# Changes to a minibinder against a phosphohistidine phosphatase

The target was phosphohistidine phosphatase from a Phycisphaerae bacterium.

Target sequence: MGRLLLMRHAKSSWSKPGLSDHDRPLNDRGLRDAPRMGAWLDEQGLRPDRILSSTALRARTTAELVASTWESSPDVHLYQELYLSTPQTMLETIMSECREEECILLVAHNPGVEDFIHATTACLEGCPTAVIASLSFEKSWMDILKSPTATLDAIWRPKELPSTQSR

Starting binder sequence: LEELIRIALRLAAELPPEDARRLRRVIEKAGEAARRELRRTGSEARALFVLRNEMARRMAEDGLEGFEAFWDEVMEELEKES

Backbone model:
């Protein structure tokens, strides 16, 4: 049994013309939201043992900012195949890269994040930037493709968090 | 619907001229489809669904990247104006 924290990258900048989509950076909101979500995970006692991220700048930066809120964190592992990836590719990457981890974080993109939640839990959830869904799998990570069925334990969106932020 | 199309056109204008022209045409065509759906059904939700899907499809056909970021920006701007 393992926990997947499935995260959509935080808000990216539209105002950077001339950059490829892969290299689109986070905007100011994304730079604020990502660490808020990291601190939230820490408050819930949900720090991952392994972090997988798309290579896209917005995903990588999100993962790094989330991890920066913790006193101790695993390295962020980057995968090109997670860029704009499908649920199948996400499952395959987890199966390939994870073994005994009790909690993993995967940072990726829509519609793949929404589709992943639907495919594994049958839930239809809107997934704004910086959302984190907590999914519990009964199969080991190595066997995840044999029965990729999960329970949606929780879903946290930055605008819905109990916030001490006032400004 | 019309507010969303207006916002999309404004944001497209921020791109370099050639990309702005291409994205503007995508938005105009997707908007036409969305308006037809709204007239047919009376449903804003169905019109928005058509708009999103048509923009994504047409951007892909034209080789324009960045639909995910573009749509997020459009929706954020709409929220600010509500």
């Amino acid at each position: 049994m393992g926990r997947l924290l499935l995260m959509r990258h935080a808000k990216s900048s539209w105002s950077k013309p001339g950059l490829s989509d892969h290299d689109r950076p986070l905007n100011d909101r994304g730079l604020r939201d990502a660490p808020r979500m990291g601190a939230w995970l820490d408050e819930q006692g949900l720090r991952p043992d392994r972090i997988l991220s798309s290579t896209a700048l917005r995903a990588r930066t999100t993962a790094e900012l989330v991890a920066s809120t913790w006193e101790s964190s695993p390295d962020v592992h980057l995968y090109q195949e997670l860029y704009l990836s499908t649920p199948q590719t996400m499952l395959e990457t987890i199966m390939s890269e994870c073994r005994e981890e009790e909690c993993i974080l995967l940072v990726a993109h829509n519609p793949g994040v929404e589709d992943f939640i639907h495919a594994t839990t049958a839930c239809l959830e809107g997934c704004p930037t910086a959302v984190i869904a907590s999914l519990s799998f009964e199969k080991s990570w190595m066997d995840i493709l044999k029965s990729p069925t999960a329970t949606l334990d929780a879903i946290w969106r930055p605008k819905e968090l109990p916030s001490t932020q006032s400004r | 619907l019309e507010e969303l199309i207006r916002i999309a056109l404004r944001l497209a204008a921020e791109l370099p001229p050639e990309d702005a022209r291409r994205l503007r045409r995508v938005i105009e065509k997707a908007g036409e489809a969305a308006r037809r759906e709204l007239r047919r059904t009376g449903s804003e939700a169905r019109a928005l669904f058509v708009l999103r899907n048509e923009m994504a499809r047409r951007m892909a056909e034209d080789g324009l990247e960045g639909f995910e970021a573009f749509w997020d920006e459009v929706m954020e701007e709409l929220e600010k104006e509500s």

Every structure and outcome described here was computed, and none comes from a binding experiment.

## Candidate 1: R52→Q

R52, in the binder's third helix, had no lasting contact with the target. With glutamine in its place, predicted affinity increased greatly.

Q52 lay against target P111 and hydrogen-bonded to target E114. In the same helix, R46 now met target L124, and F49 met target D115 and H118. Binder L15 and L23 left target W14, and binder A69 left target R24. The shorter, neutral side chain probably let helix 3 settle against the target, outweighing those losses. This candidate became the parent sequence.

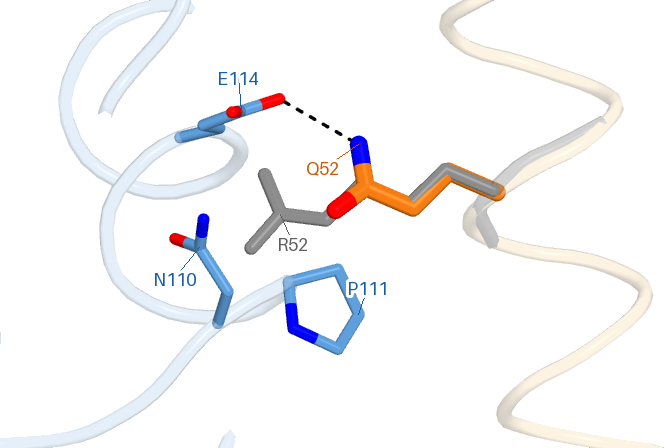
R52→Q near target N110, P111 and E114, with the old binder laid onto the new pose, the old side chain in gray, the new one in orange and target residues in blue. These views use one predicted model apiece and draw its polar contacts as dashes; the text counts only contacts that most of the models share.

## Candidate 2: W71→F

Binder W71, in helix 4, made no steady contact with the target. Changing it to phenylalanine was predicted to be advantageous.

F71 made none either, although binder E79 formed a salt bridge with target K159, as it had in the starting design. The contacts explained little, but the smaller ring may have fitted better within the binder. The parent sequence now carried both Q52 and F71.

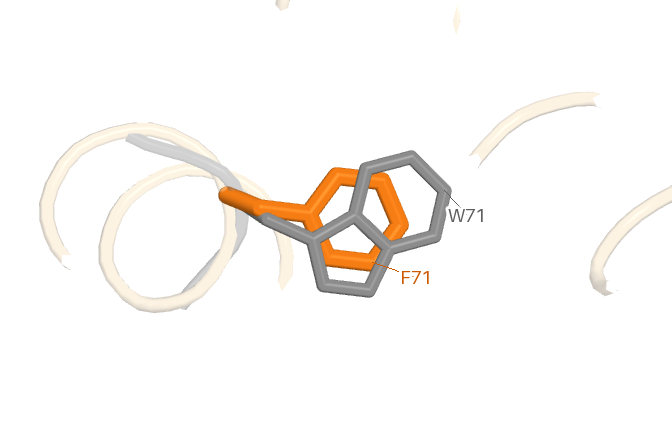
W71→F, with no target residue near enough to be drawn.

## Candidate 3: F70→M

The ring of binder F70, in helix 4, rested against target W14. When methionine replaced it, computed binding fell sharply.

The variant could not be placed on the target with confidence. Methionine is hydrophobic but flexible, and probably could not replace the broad, rigid face that phenylalanine offered the tryptophan. F70 was retained.

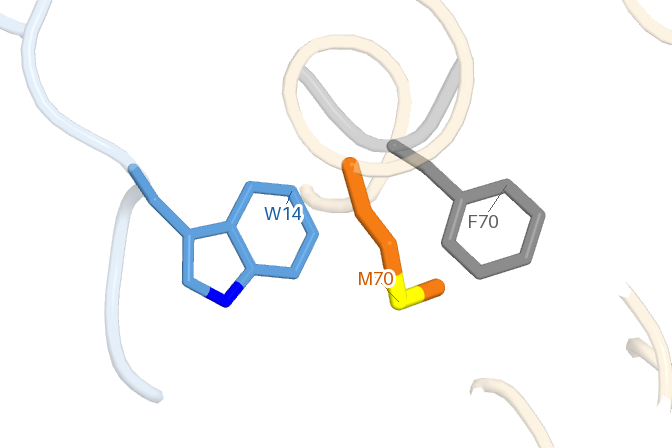
F70→M beside target W14, with the variant laid onto the parent's pose.

## Candidate 4: A56→M

Binder A56, in helix 3, sat against target P111. The methionine variant was predicted to bind much worse.

M56 reached target L84 as well as P111, and binder E73 gained a hydrogen bond to target W14, but binder Q52 lost its contact with P111. The larger side chain may have wedged helix 3 out of its close fit, despite the added contacts. Alanine stayed.

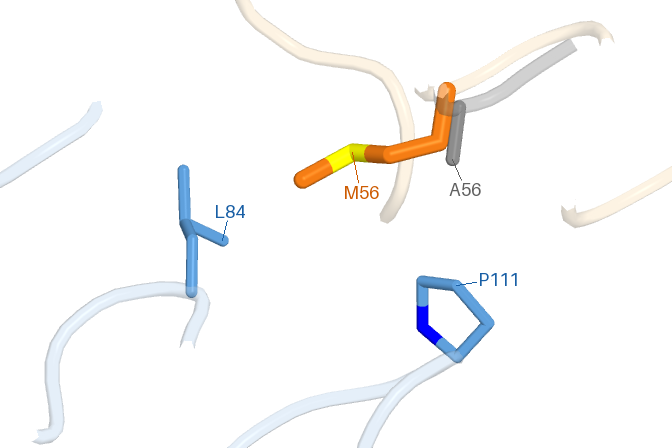
A56→M with target L84 and P111.

## Candidate 5: G66→A

G66, in the binder loop before helix 4, only grazed target W14 and D21. Alanine here was predicted to be highly damaging.

A66 still brushed target D21 but no longer W14, a difference that hardly explained so large an effect. Glycine can adopt backbone angles that are unfavorable for other residues, and this loop may have needed them. The change was dropped.

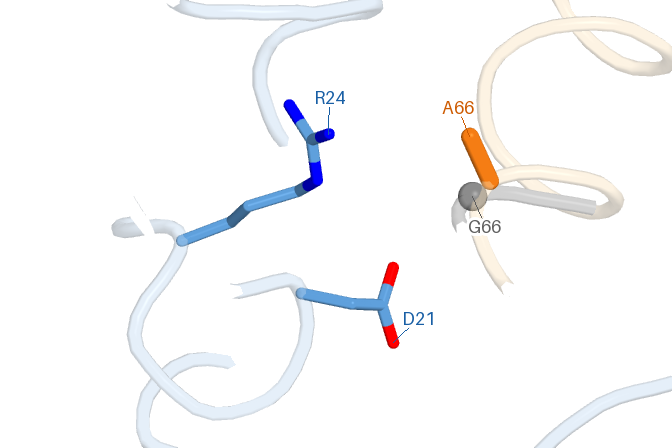
G66→A near target D21 and R24.

## Candidate 6: D72→A

Binder D72, in helix 4, formed a salt bridge with target R8. On changing it to alanine, predicted affinity decreased steeply.

No reliable bound arrangement emerged. Removing the carboxylate presumably cost the arginine an important charge partner, which a methyl group could not replace. The parent sequence kept D72.

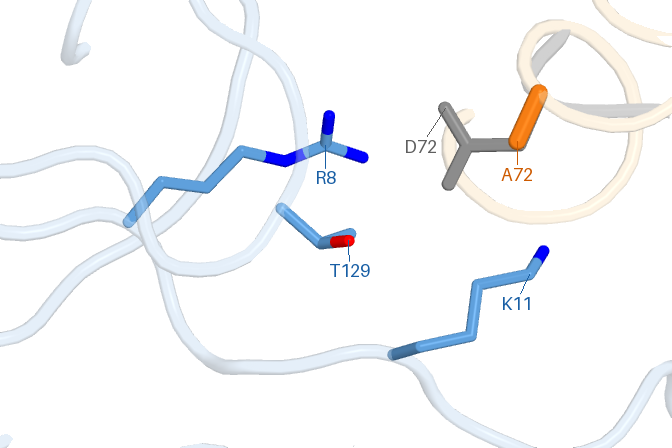
D72→A with target R8, K11 and T129, the variant laid onto the parent's pose.

## Candidate 7: G66→S

Binder G66, with its light touch on target W14 and D21, was next changed to serine. The modelled interface deteriorated, though less than with alanine.

S66 kept both marginal contacts, and binder E73 gained a salt bridge with target K11 and a contact with target W14. However, binder E65 lost its hold on target D21, and binder Q52 slipped off target P111. Both substitutions at position 66 were consistent with a loop shape that favored glycine, which was kept.

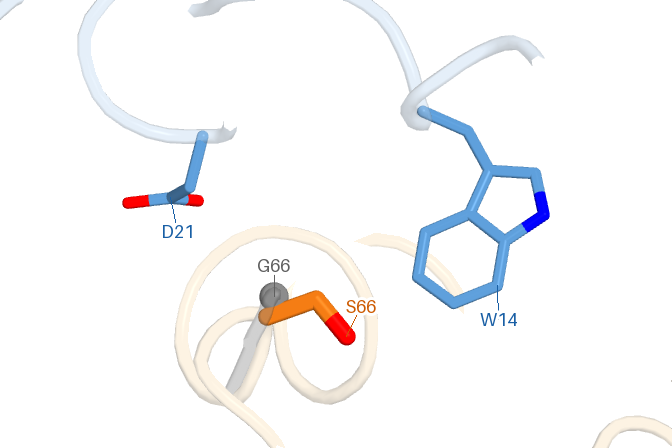
G66→S near target W14 and D21.

## Candidate 8: E65→G

In the same binder loop, E65 lay against target D21 and hydrogen-bonded to its backbone. Computed binding went down with glycine at this position.

G65 had no persistent contact with the target. Losing the side chain probably removed a tether between the two loops, and a second consecutive glycine may have loosened the binder. E65 remained.

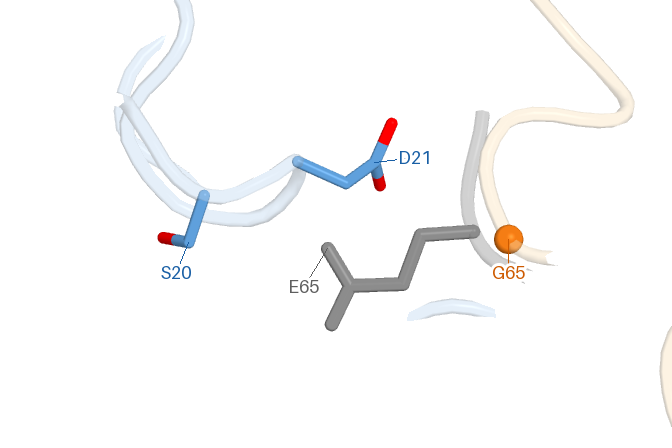
E65→G near target S20 and D21.

## Candidate 9: E79→D

Binder E79, near the end of helix 4, made a salt bridge with target K159. Shortening it to aspartate was predicted to be tolerated, with about the same outcome as the parent sequence.

D79 kept the charge but no longer engaged the target, which suggested that this bridge contributed little. The change was not carried forward.

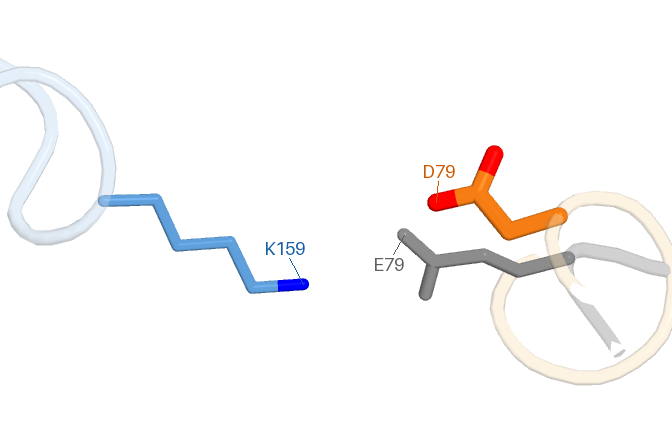
E79→D with target K159.

## Candidate 10: E68→Q

Binder E68, in helix 4, formed salt bridges with target R8 and R58. It also hydrogen-bonded to target H9, H109 and the backbone of N110, and nestled against those three residues. The glutamine variant was predicted to bind far worse.

Its position on the target was uncertain. Glutamine has nearly the same shape as glutamate, so the missing negative charge was the likely cause in this arginine- and histidine-lined pocket. The change was discarded.

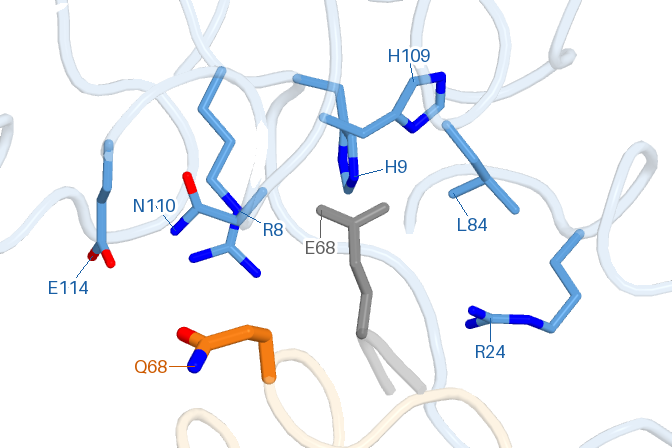
E68→Q among target R8, H9, R24, L84, H109, N110 and E114.

## Candidate 11: E68→L

Leucine was then tried in place of binder E68, the partner of target R8, R58, H9, H109 and N110. Predicted affinity decreased markedly.

Again the modelling gave no trustworthy complex. A hydrocarbon side chain can form neither salt bridges nor hydrogen bonds, and probably left the pocket's polar groups unsatisfied. Leucine was not adopted.

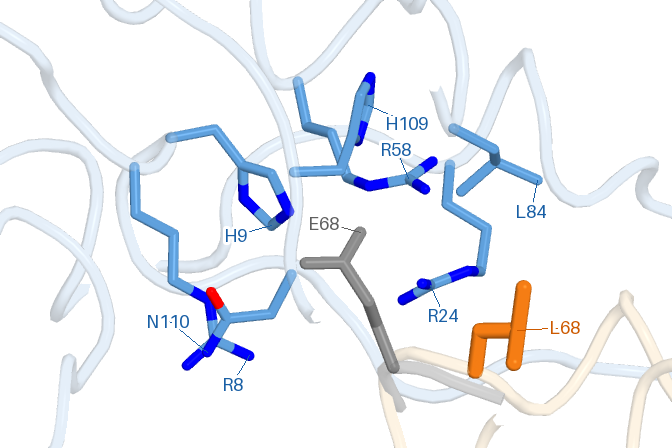
E68→L among target R8, H9, R24, R58, L84, H109 and N110.

## Candidate 12: F67→V

Binder F67, at the start of helix 4, pressed against target P111. With valine there, the modelled interface deteriorated severely.

V67 lost steady contact with the target. Binder E68 gained packing against target R8, and binder E73 against target W14, without compensating. Proline pairs well with aromatic rings, and valine was probably too short to cover it. F67 was kept.

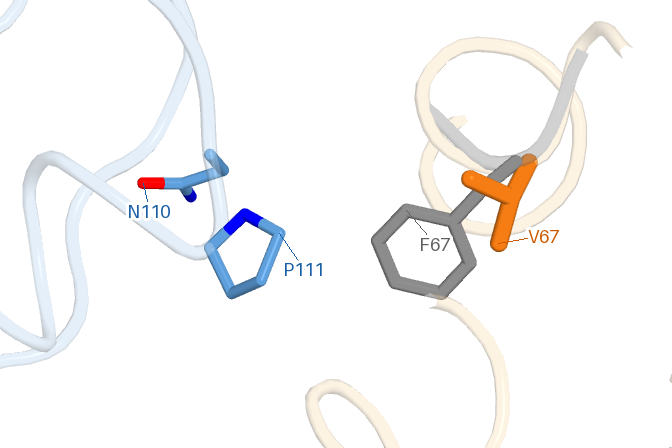
F67→V near target N110 and P111.

## Candidate 13: E68→T

This candidate put threonine in place of binder E68, which bridged target R8 and R58 and bonded to target H9, H109 and N110. The change was predicted to be very damaging.

The binder had no well-defined placement. Threonine can hydrogen-bond, but it is short and uncharged, so it probably could not reach across the pocket or balance the arginines. The parent sequence was unchanged.

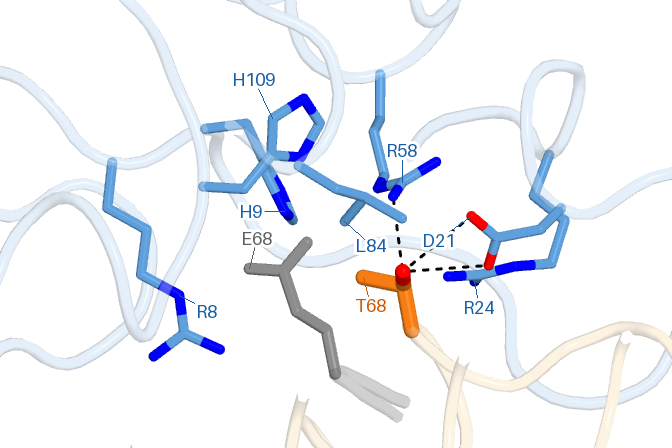
E68→T among target R8, H9, D21, R24, R58, L84 and H109.

## Candidate 14: E68→D

Aspartate preserved the charge of binder E68 while shortening the side chain that met target R8, R58, H9, H109 and N110. Computed binding went down by a wide margin.

D68 kept the hydrogen bond to target H9 and the salt bridge with target R58, and added a bridge to target R24. Binder E73 also paired with target K11. However, D68 lost target H109 and N110, traded the R8 bridge for a backbone hydrogen bond, and sat near the like charge of target D21. The pocket apparently required glutamate's reach as well as its charge, and E68 stayed.

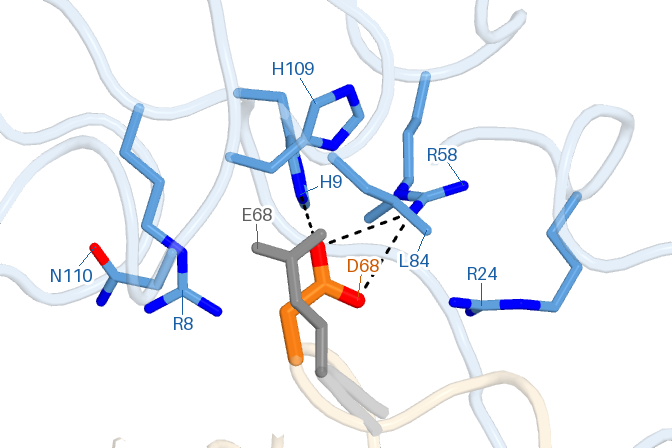
E68→D among target R8, H9, R24, R58, L84, H109 and N110.

## Candidate 15: F67→I

Binder F67, the ring against target P111, was changed to isoleucine. This candidate was predicted to bind much worse.

Like valine, I67 made no lasting contact with the target. Hydrophobicity alone seemed insufficient, as neither branched side chain had the length or flat face of the ring. Phenylalanine remained.

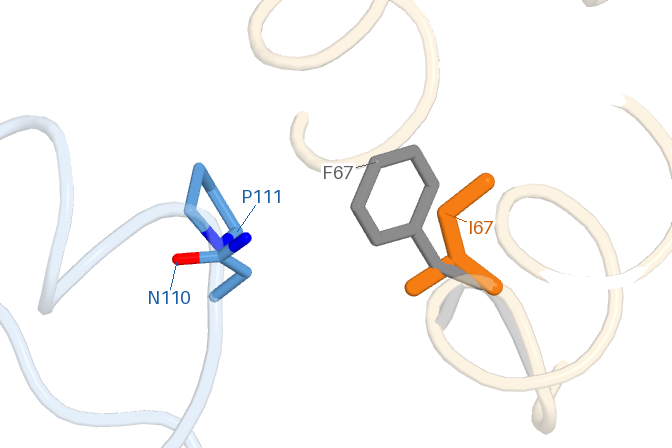
F67→I near target N110 and P111.

## Candidate 16: E73→Y

In the parent sequence, E73 of helix 4 had no steady partner on the target. Tyrosine left predicted affinity essentially unchanged.

Y73 found no partner either, despite the nearby target W14. The position seemed to matter little in this pose, and the change was not kept.

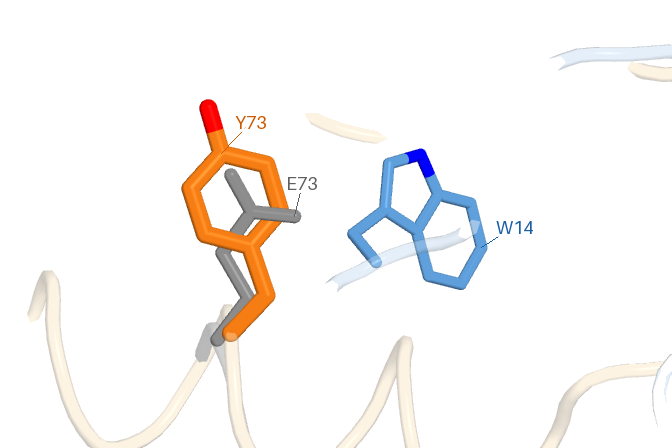
E73→Y near target W14.

## What the predictions favor

The best design was candidate 2, which carried R52→Q and W71→F. It had a confidently modelled interface and was predicted to bind far better than the starting design.

Final binder sequence: LEELIRIALRLAAELPPEDARRLRRVIEKAGEAARRELRRTGSEARALFVLQNEMARRMAEDGLEGFEAFFDEVMEELEKES

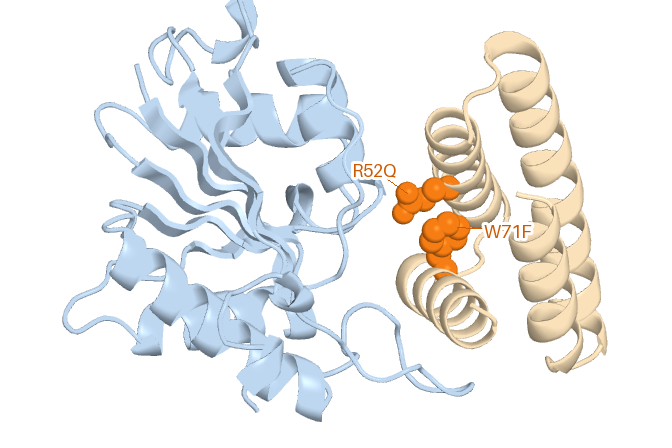
The final complex, with the target in pale blue, the binder in pale orange and the side chains that differ from the start as orange spheres.

The predictions favored a binder that supplied negative charge to the target's basic pocket. That meant glutamate at binder position 68, reaching target R8, R58, H9, H109 and N110, supported by D72 against target R8. Neutral replacements at either position, or a shorter acid at 68, were strongly disfavored.

Around target P111, the models preferred an aromatic ring at binder position 67, a small residue at 56 and glutamine at 52, which also bonded to target E114. Target W14 was better served by phenylalanine than by methionine at binder position 70. Binder R46, F49, N53, A69 and E76 also made contacts, but were never varied.

The binder loop did best with E65 bonded to the backbone of target D21 and with glycine at 66. Away from the interface, phenylalanine was preferred to tryptophan at 71, while positions 73 and 79 each tolerated the one change tried. Beyond preserving the acids at 68 and 72, the predictions argued against replacing the rings at 67 and 70 with aliphatic side chains, adding bulk at 56, or giving position 66 a side chain.